Changing a nanobody against phosphoribosylpyrophosphate synthetase

An arginine projects from a helix of the target, one turn from an oppositely charged glutamate and near a patch of hydrophobic side chains. The target is phosphoribosylpyrophosphate synthetase from Bacteroidota, possibly a single domain of it, and the site continues from this helix onto strands and loops.

Target sequence: MEAYDTLVHGIEGLRKQGYTKDFNLNNNCIEASDRSCKLLHNEFEIDKFFRFEGETNPADSSILYAISSLKDDTKGVLVNAYGIYSDDMTDEMIKKLNL

Starting nanobody (VHH): QLQLQESGPGLVKPSETLSLTCTVSGGSVSNRDAIWGWIRQPPGKGLEWIGDILADGSTYYNPSLENRVTISVDTSKNQFSLKLSSVTAADTAVYYCARTRYDSSIGRLTRVRGQGTLVTVSS

All structures and binding effects here are computed, and confirming them would take experiments. Residues are numbered sequentially along each chain, not by an antibody scheme. The binder's CDR1 and CDR2 loops face the helix, while CDR3 reaches across the strands. Each candidate is made from, and compared with, the best design so far, called the baseline.

The first candidate changes aspartate 52 to arginine in CDR2 and is predicted to bind much more weakly. Asp52 forms a salt bridge with the target's Arg15 while lying against its like-charged Glu12. The variant cannot be placed reliably, but a plausible cause is that a long, positive side chain now faces Arg15.

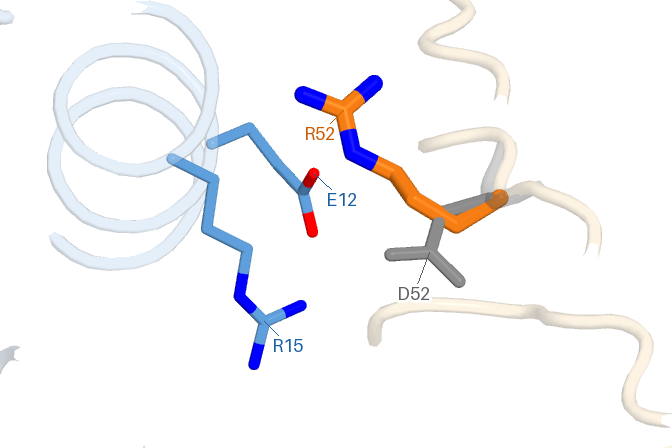
Aspartate 52 (gray) to arginine (orange), overlaid on the baseline pose, with target Glu12 and Arg15 in blue. Each close-up shows one of several predicted models, with close polar atoms joined by dashes; only those that persist from model to model count as bonds in the text.

Changing arginine 108 to histidine in CDR3 is predicted to be neutral. The arginine rests against the target's Asn24, whereas histidine only grazes Asn24 and Val79, and the binder's Leu109 loses contact with target Asp22. This baseline seems to tolerate looser packing here.

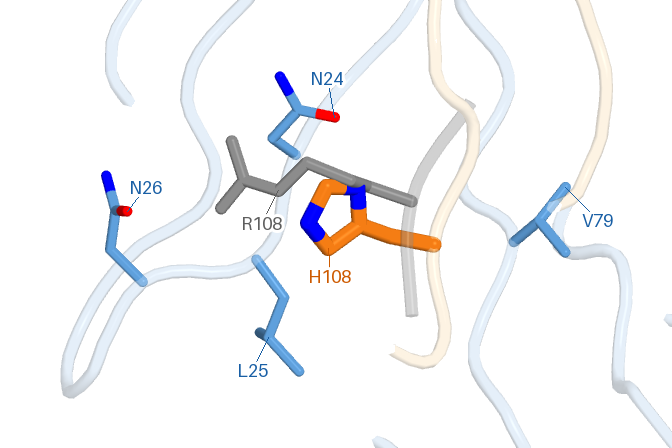
Arginine 108 to histidine, with target Asn24, Leu25, Asn26 and Val79.

With glycine 107 to arginine, also in CDR3, the modelled interface improves greatly. Glycine scarcely reaches the target's Val79, while arginine lies against Ile84 in a target loop. The gain may come from that added surface, or from restraining CDR3 by replacing a flexible glycine. This candidate becomes the baseline.

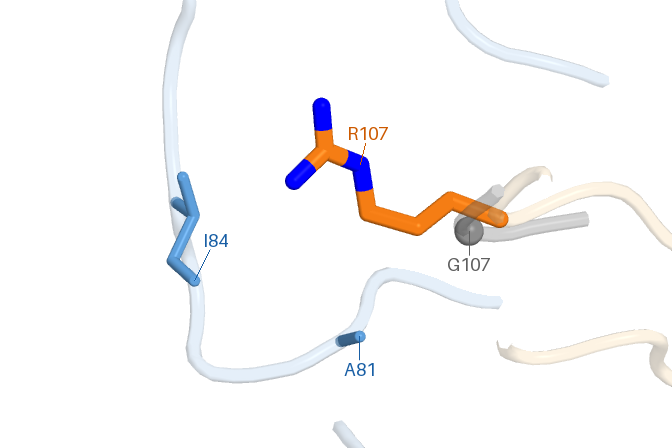
Glycine 107 to arginine, with target Ala81 and Ile84.

Tyrosine 61 to arginine in CDR2 comes out level in the prediction. Either side chain merely brushes the target's Lys16. Elsewhere, the binder's Trp49 meets target Thr20 and its Glu66 forms a salt bridge with Lys16, to no evident advantage.

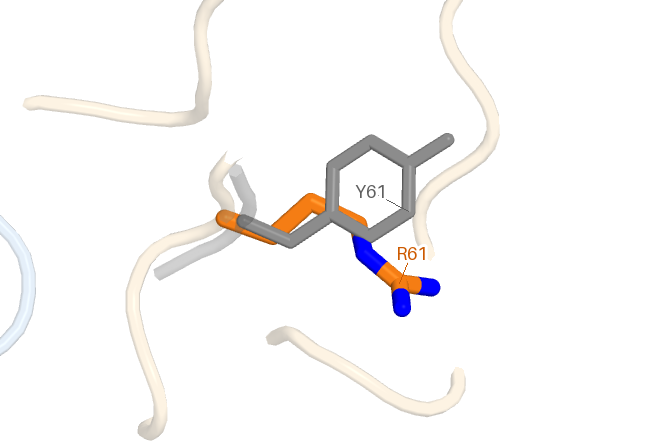
Tyrosine 61 to arginine, with no target residue close enough to draw.

Next door, tyrosine 60 to asparagine is predicted to be deleterious. The tyrosine lies against the target's Glu12. Asparagine keeps that contact and adds a hydrogen bond to it, and the binder's Trp49 and Glu66 make the same new contacts as in the previous candidate. Perhaps a hydrogen bond that competes with water cannot replace a broad aromatic face.

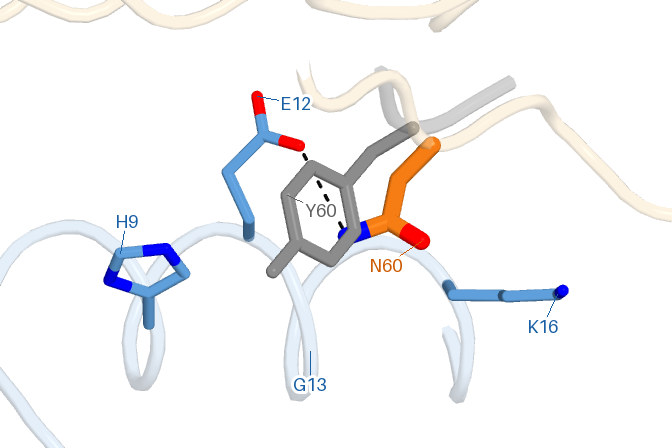
Tyrosine 60 to asparagine, with target His9, Glu12, Gly13 and Lys16.

Arginine 107 to leucine leaves predicted binding about the same, so arginine stays. Leucine trades the packing against target Ile84 for glancing contacts with Asn24, Ala81 and Ile84, while the binder's Tyr60 picks up target His9. Neither the charge nor the close packing looks necessary, which suggests that the earlier gain owes much to replacing glycine.

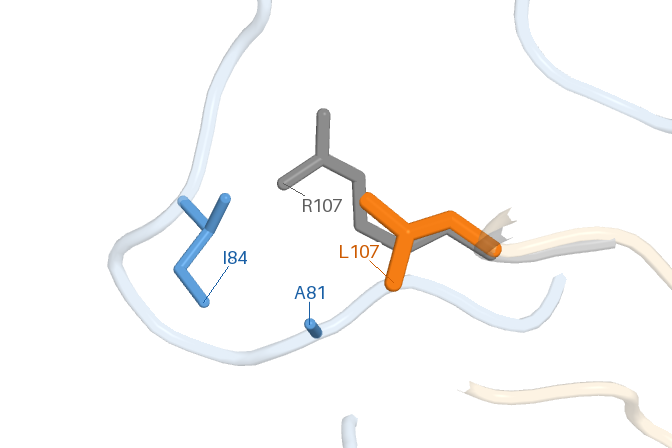
Arginine 107 to leucine, with target Ala81 and Ile84.

The candidate changing serine 104 to tyrosine in CDR3 is predicted to bind more tightly. In this baseline the serine has no lasting contact, whereas tyrosine lies against the target's Asp60 and Ser62 and hydrogen-bonds to Ser62. The ring probably spans a gap that serine cannot. The binder's Arg32 also gains a salt bridge to target Glu55, and its Tyr102 meets target Asn80. Tyr104 joins Arg107 in the baseline.

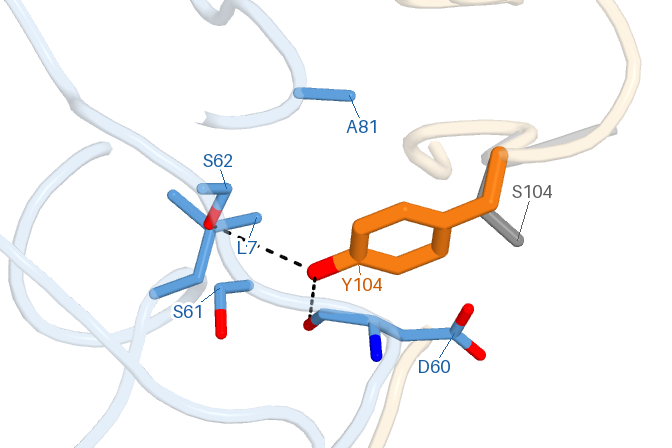
Serine 104 to tyrosine, with target Leu7, Asp60, Ser61, Ser62 and Ala81.

Arginine 108 to asparagine comes out behind in the prediction. In the current baseline, arginine touches the target's Asn24 and also hydrogen-bonds to Asn26. Asparagine keeps only the former contact, and the binder's Tyr104 loses its hydrogen bond, although its Leu109 gains target Val79. Since histidine is tolerated on an earlier baseline, size may matter more here than charge.

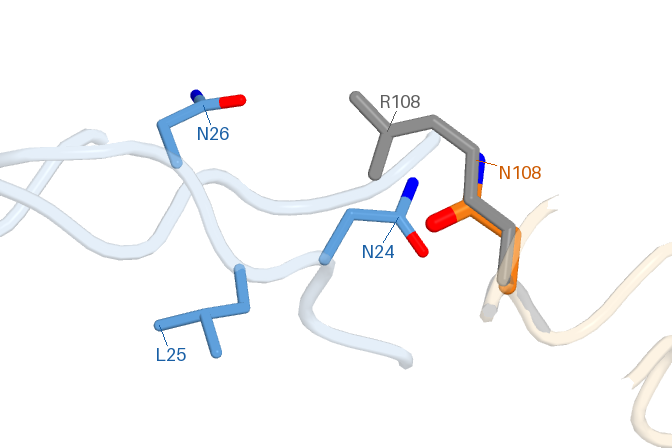
Arginine 108 to asparagine, with target Asn24, Leu25 and Asn26.

In CDR1, asparagine 31 to aspartate is predicted to be neutral. Neither residue engages the target consistently. The binder's Tyr102 shifts from target Asn80 to Ala81, and its Tyr104 lets go of target Ser62 altogether, so the Ser62 contact appears dispensable.

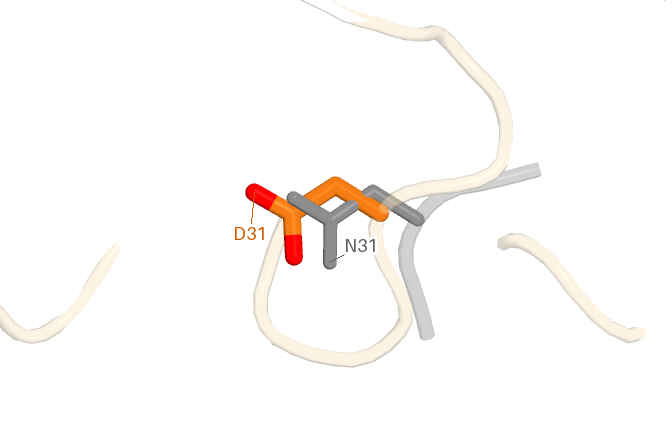
Asparagine 31 to aspartate, with no target residue near enough to show.

Changing arginine 111 to glutamate in CDR3 makes little difference to predicted binding. Arginine forms a salt bridge with the target's Asp22 but also sits near its positive Arg15. Glutamate holds no stable contact, and the binder's Tyr104 loses its hydrogen bond. Removing an attraction and a repulsion together may roughly cancel.

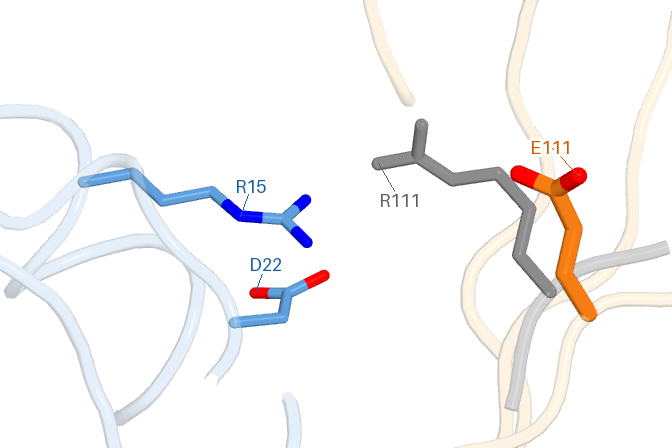
Arginine 111 to glutamate, with target Arg15 and Asp22.

Isoleucine 35 to lysine in CDR1 comes out even in the prediction. Isoleucine nestles against Val8, Ile11 and Glu12 on the target helix. Lysine gives up Ile11 and gains a salt bridge to Glu12, but brings its charge near Arg15. Among other shifts, the binder's Arg32 pairs with target Asp5, and its Leu109 loses a backbone hydrogen bond to target Asn24. Gains and losses seem to balance.

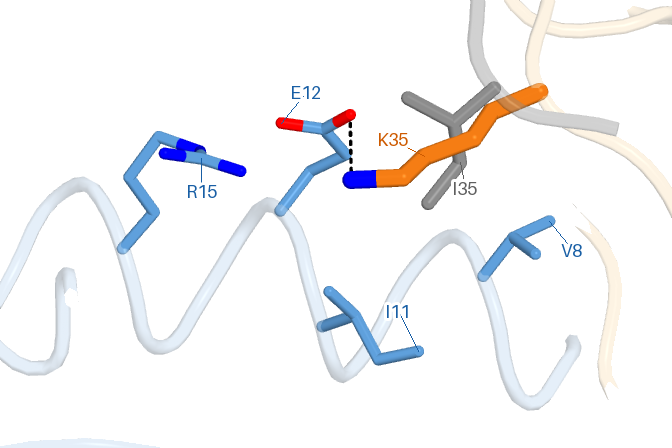
Isoleucine 35 to lysine, with target Val8, Ile11, Glu12 and Arg15.

With aspartate 56 to serine in CDR2, the modelled interface deteriorates sharply. Aspartate hydrogen-bonds to the target's His9, and the variant has no trustworthy bound arrangement. Serine can form hydrogen bonds too, but it is shorter and uncharged, which may make it a poor partner for this histidine.

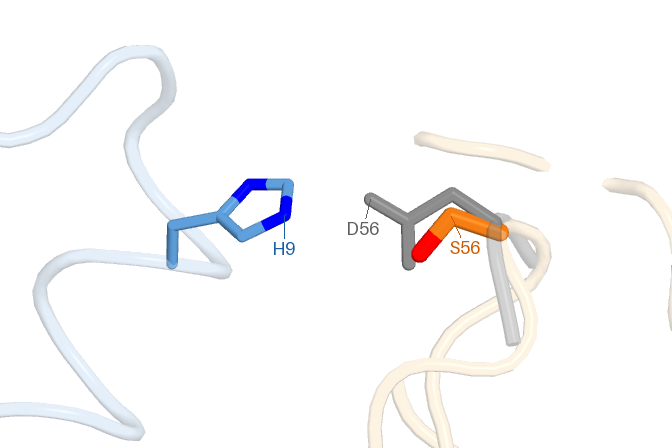
Aspartate 56 to serine, overlaid on the baseline pose, with target His9.

Aspartate 52 to tyrosine is predicted to be strongly deleterious. The ring lies against the target's Glu12 and Arg15, removing the repulsion from the first but also the salt bridge to the second. Nearby contacts rearrange, with the binder's Leu54 leaving Glu12 and its Tyr60 bonding to target His9. Both replacements at position 52 add bulk and remove the negative charge, and either effect could be responsible.

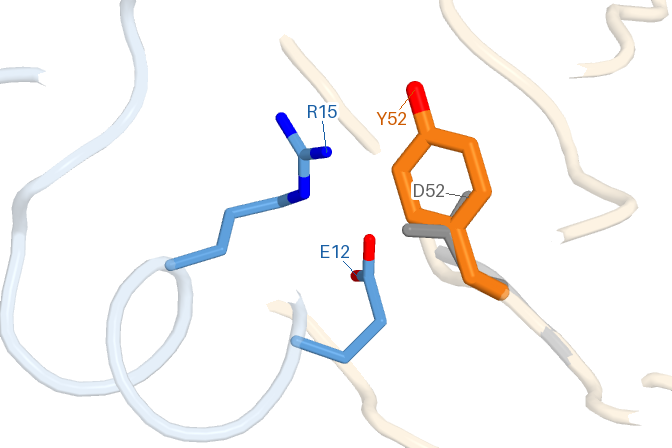
Aspartate 52 to tyrosine, with target Glu12 and Arg15.

After changing alanine 34 to serine in CDR1, the modelled interface holds steady. Both small residues only skim the target's Val8, and the added hydroxyl finds no partner on the target. The binder's Tyr102 again shifts from target Asn80 to Ala81.

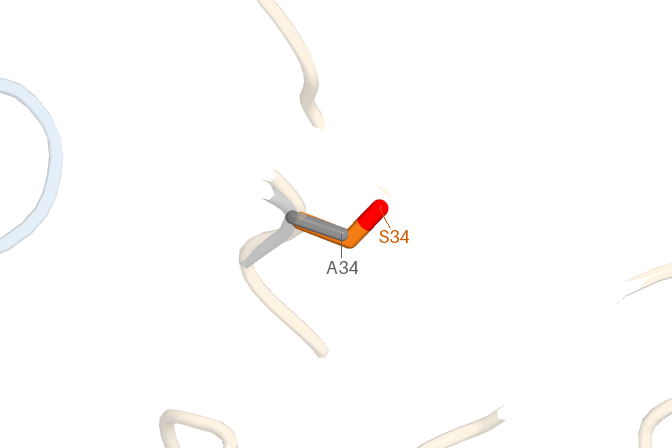
Alanine 34 to serine, with no target residue close enough to draw.

Aspartate 56 to glutamine falls far behind in the prediction. The change removes the carboxylate that bonds to the target's His9, and the variant's placement is too uncertain to read contacts from. With both a shorter and a longer neutral side chain faring badly, aspartate's charge or exact geometry probably matters.

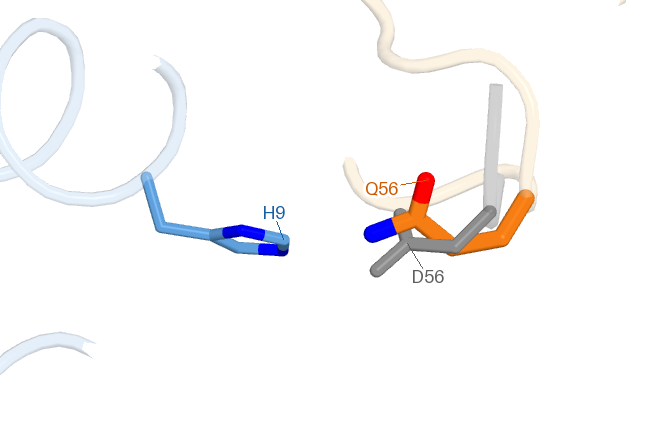
Aspartate 56 to glutamine, overlaid on the baseline pose, with target His9.

The candidate changing tyrosine 60 to arginine is predicted to bind more weakly. Where tyrosine meets only target Glu12, arginine also reaches Gly13 and Lys16 and adds a backbone hydrogen bond to Glu12. The binder's Trp49 and Ser58 gain contacts, while its Ile35 and Tyr102 lose some. These contacts do not readily explain the result, though both replacements here remove the aromatic ring.

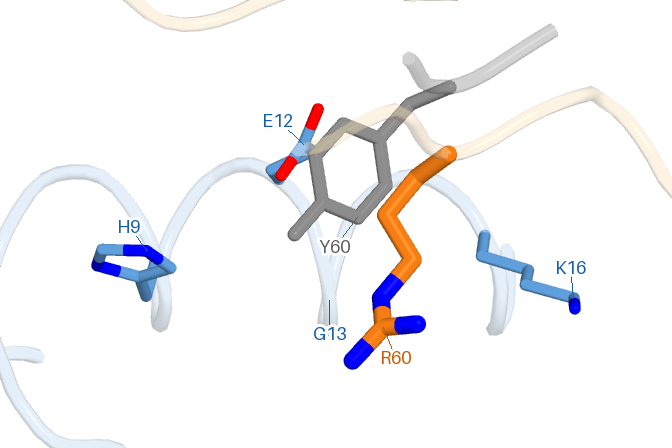
Tyrosine 60 to arginine, with target His9, Glu12, Gly13 and Lys16.

With leucine 109 to histidine in CDR3, the modelled interface deteriorates greatly. Leucine rests against the target's Asp22 while its backbone hydrogen-bonds to Asn24. No dependable complex emerges for the variant. A flat, polar ring may fit poorly against these strands and displace the backbone as well.

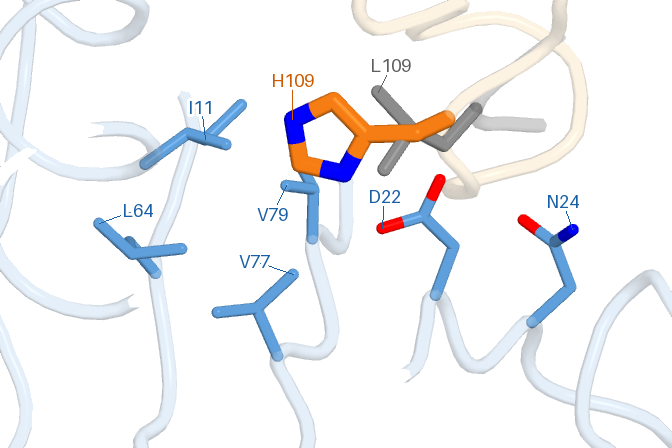
Leucine 109 to histidine, overlaid on the baseline pose, with target residues including Asp22, Asn24 and Val79.

Arginine 32 to tryptophan in CDR1 is predicted to be neutral. Packing against the target's Glu55 replaces the salt bridge to it. Among other shifts, the binder's Thr100 bonds to target Arg15 and its Tyr104 leaves target Ser62. The charge pair with Glu55 appears replaceable.

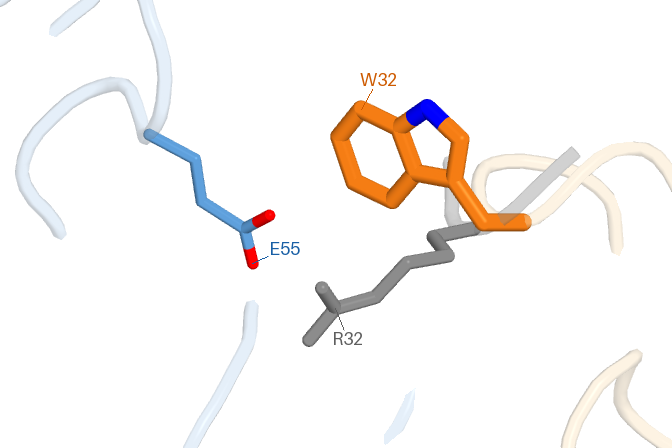
Arginine 32 to tryptophan, with target Glu55.

The best design overall carries glycine 107 to arginine and serine 104 to tyrosine. It comes out far ahead of the start in the prediction, with a confidently modelled interface.

Final sequence: QLQLQESGPGLVKPSETLSLTCTVSGGSVSNRDAIWGWIRQPPGKGLEWIGDILADGSTYYNPSLENRVTISVDTSKNQFSLKLSSVTAADTAVYYCARTRYDYSIRRLTRVRGQGTLVTVSS

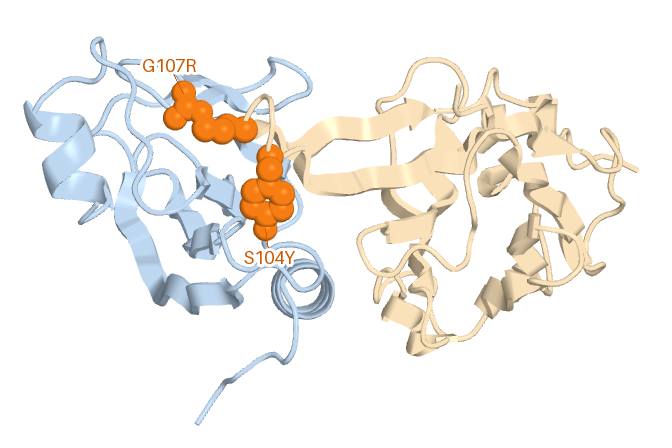
The final complex, with the target pale blue, the binder pale orange and the changed side chains, Tyr104 and Arg107, as orange spheres.

Against the target helix, the predictions favor keeping the binder's Asp52 opposite Arg15 and its Asp56 opposite His9, with aromatic Tyr60 against Glu12. The binder's Ile35 and Leu54 cover target Val8, although position 35 also accepts lysine and position 54 is untested.

In CDR3, they favor tyrosine at 104 reaching target Asp60, a substantial side chain such as arginine or leucine at 107 near target Ile84, arginine over asparagine at 108, and leucine at 109 against target Asp22 and Asn24. The binder's Tyr102, also untested, bonds to the backbone of target Ala81.

The changes to avoid, by these predictions, are bulky replacements for Asp52, neutral polar ones for Asp56, loss of the ring at 60 and histidine at 109. Binder positions 31, 32, 34, 61 and 111 tolerate the changes tried, and an extra hydrogen bond or salt bridge does not by itself mean tighter predicted binding.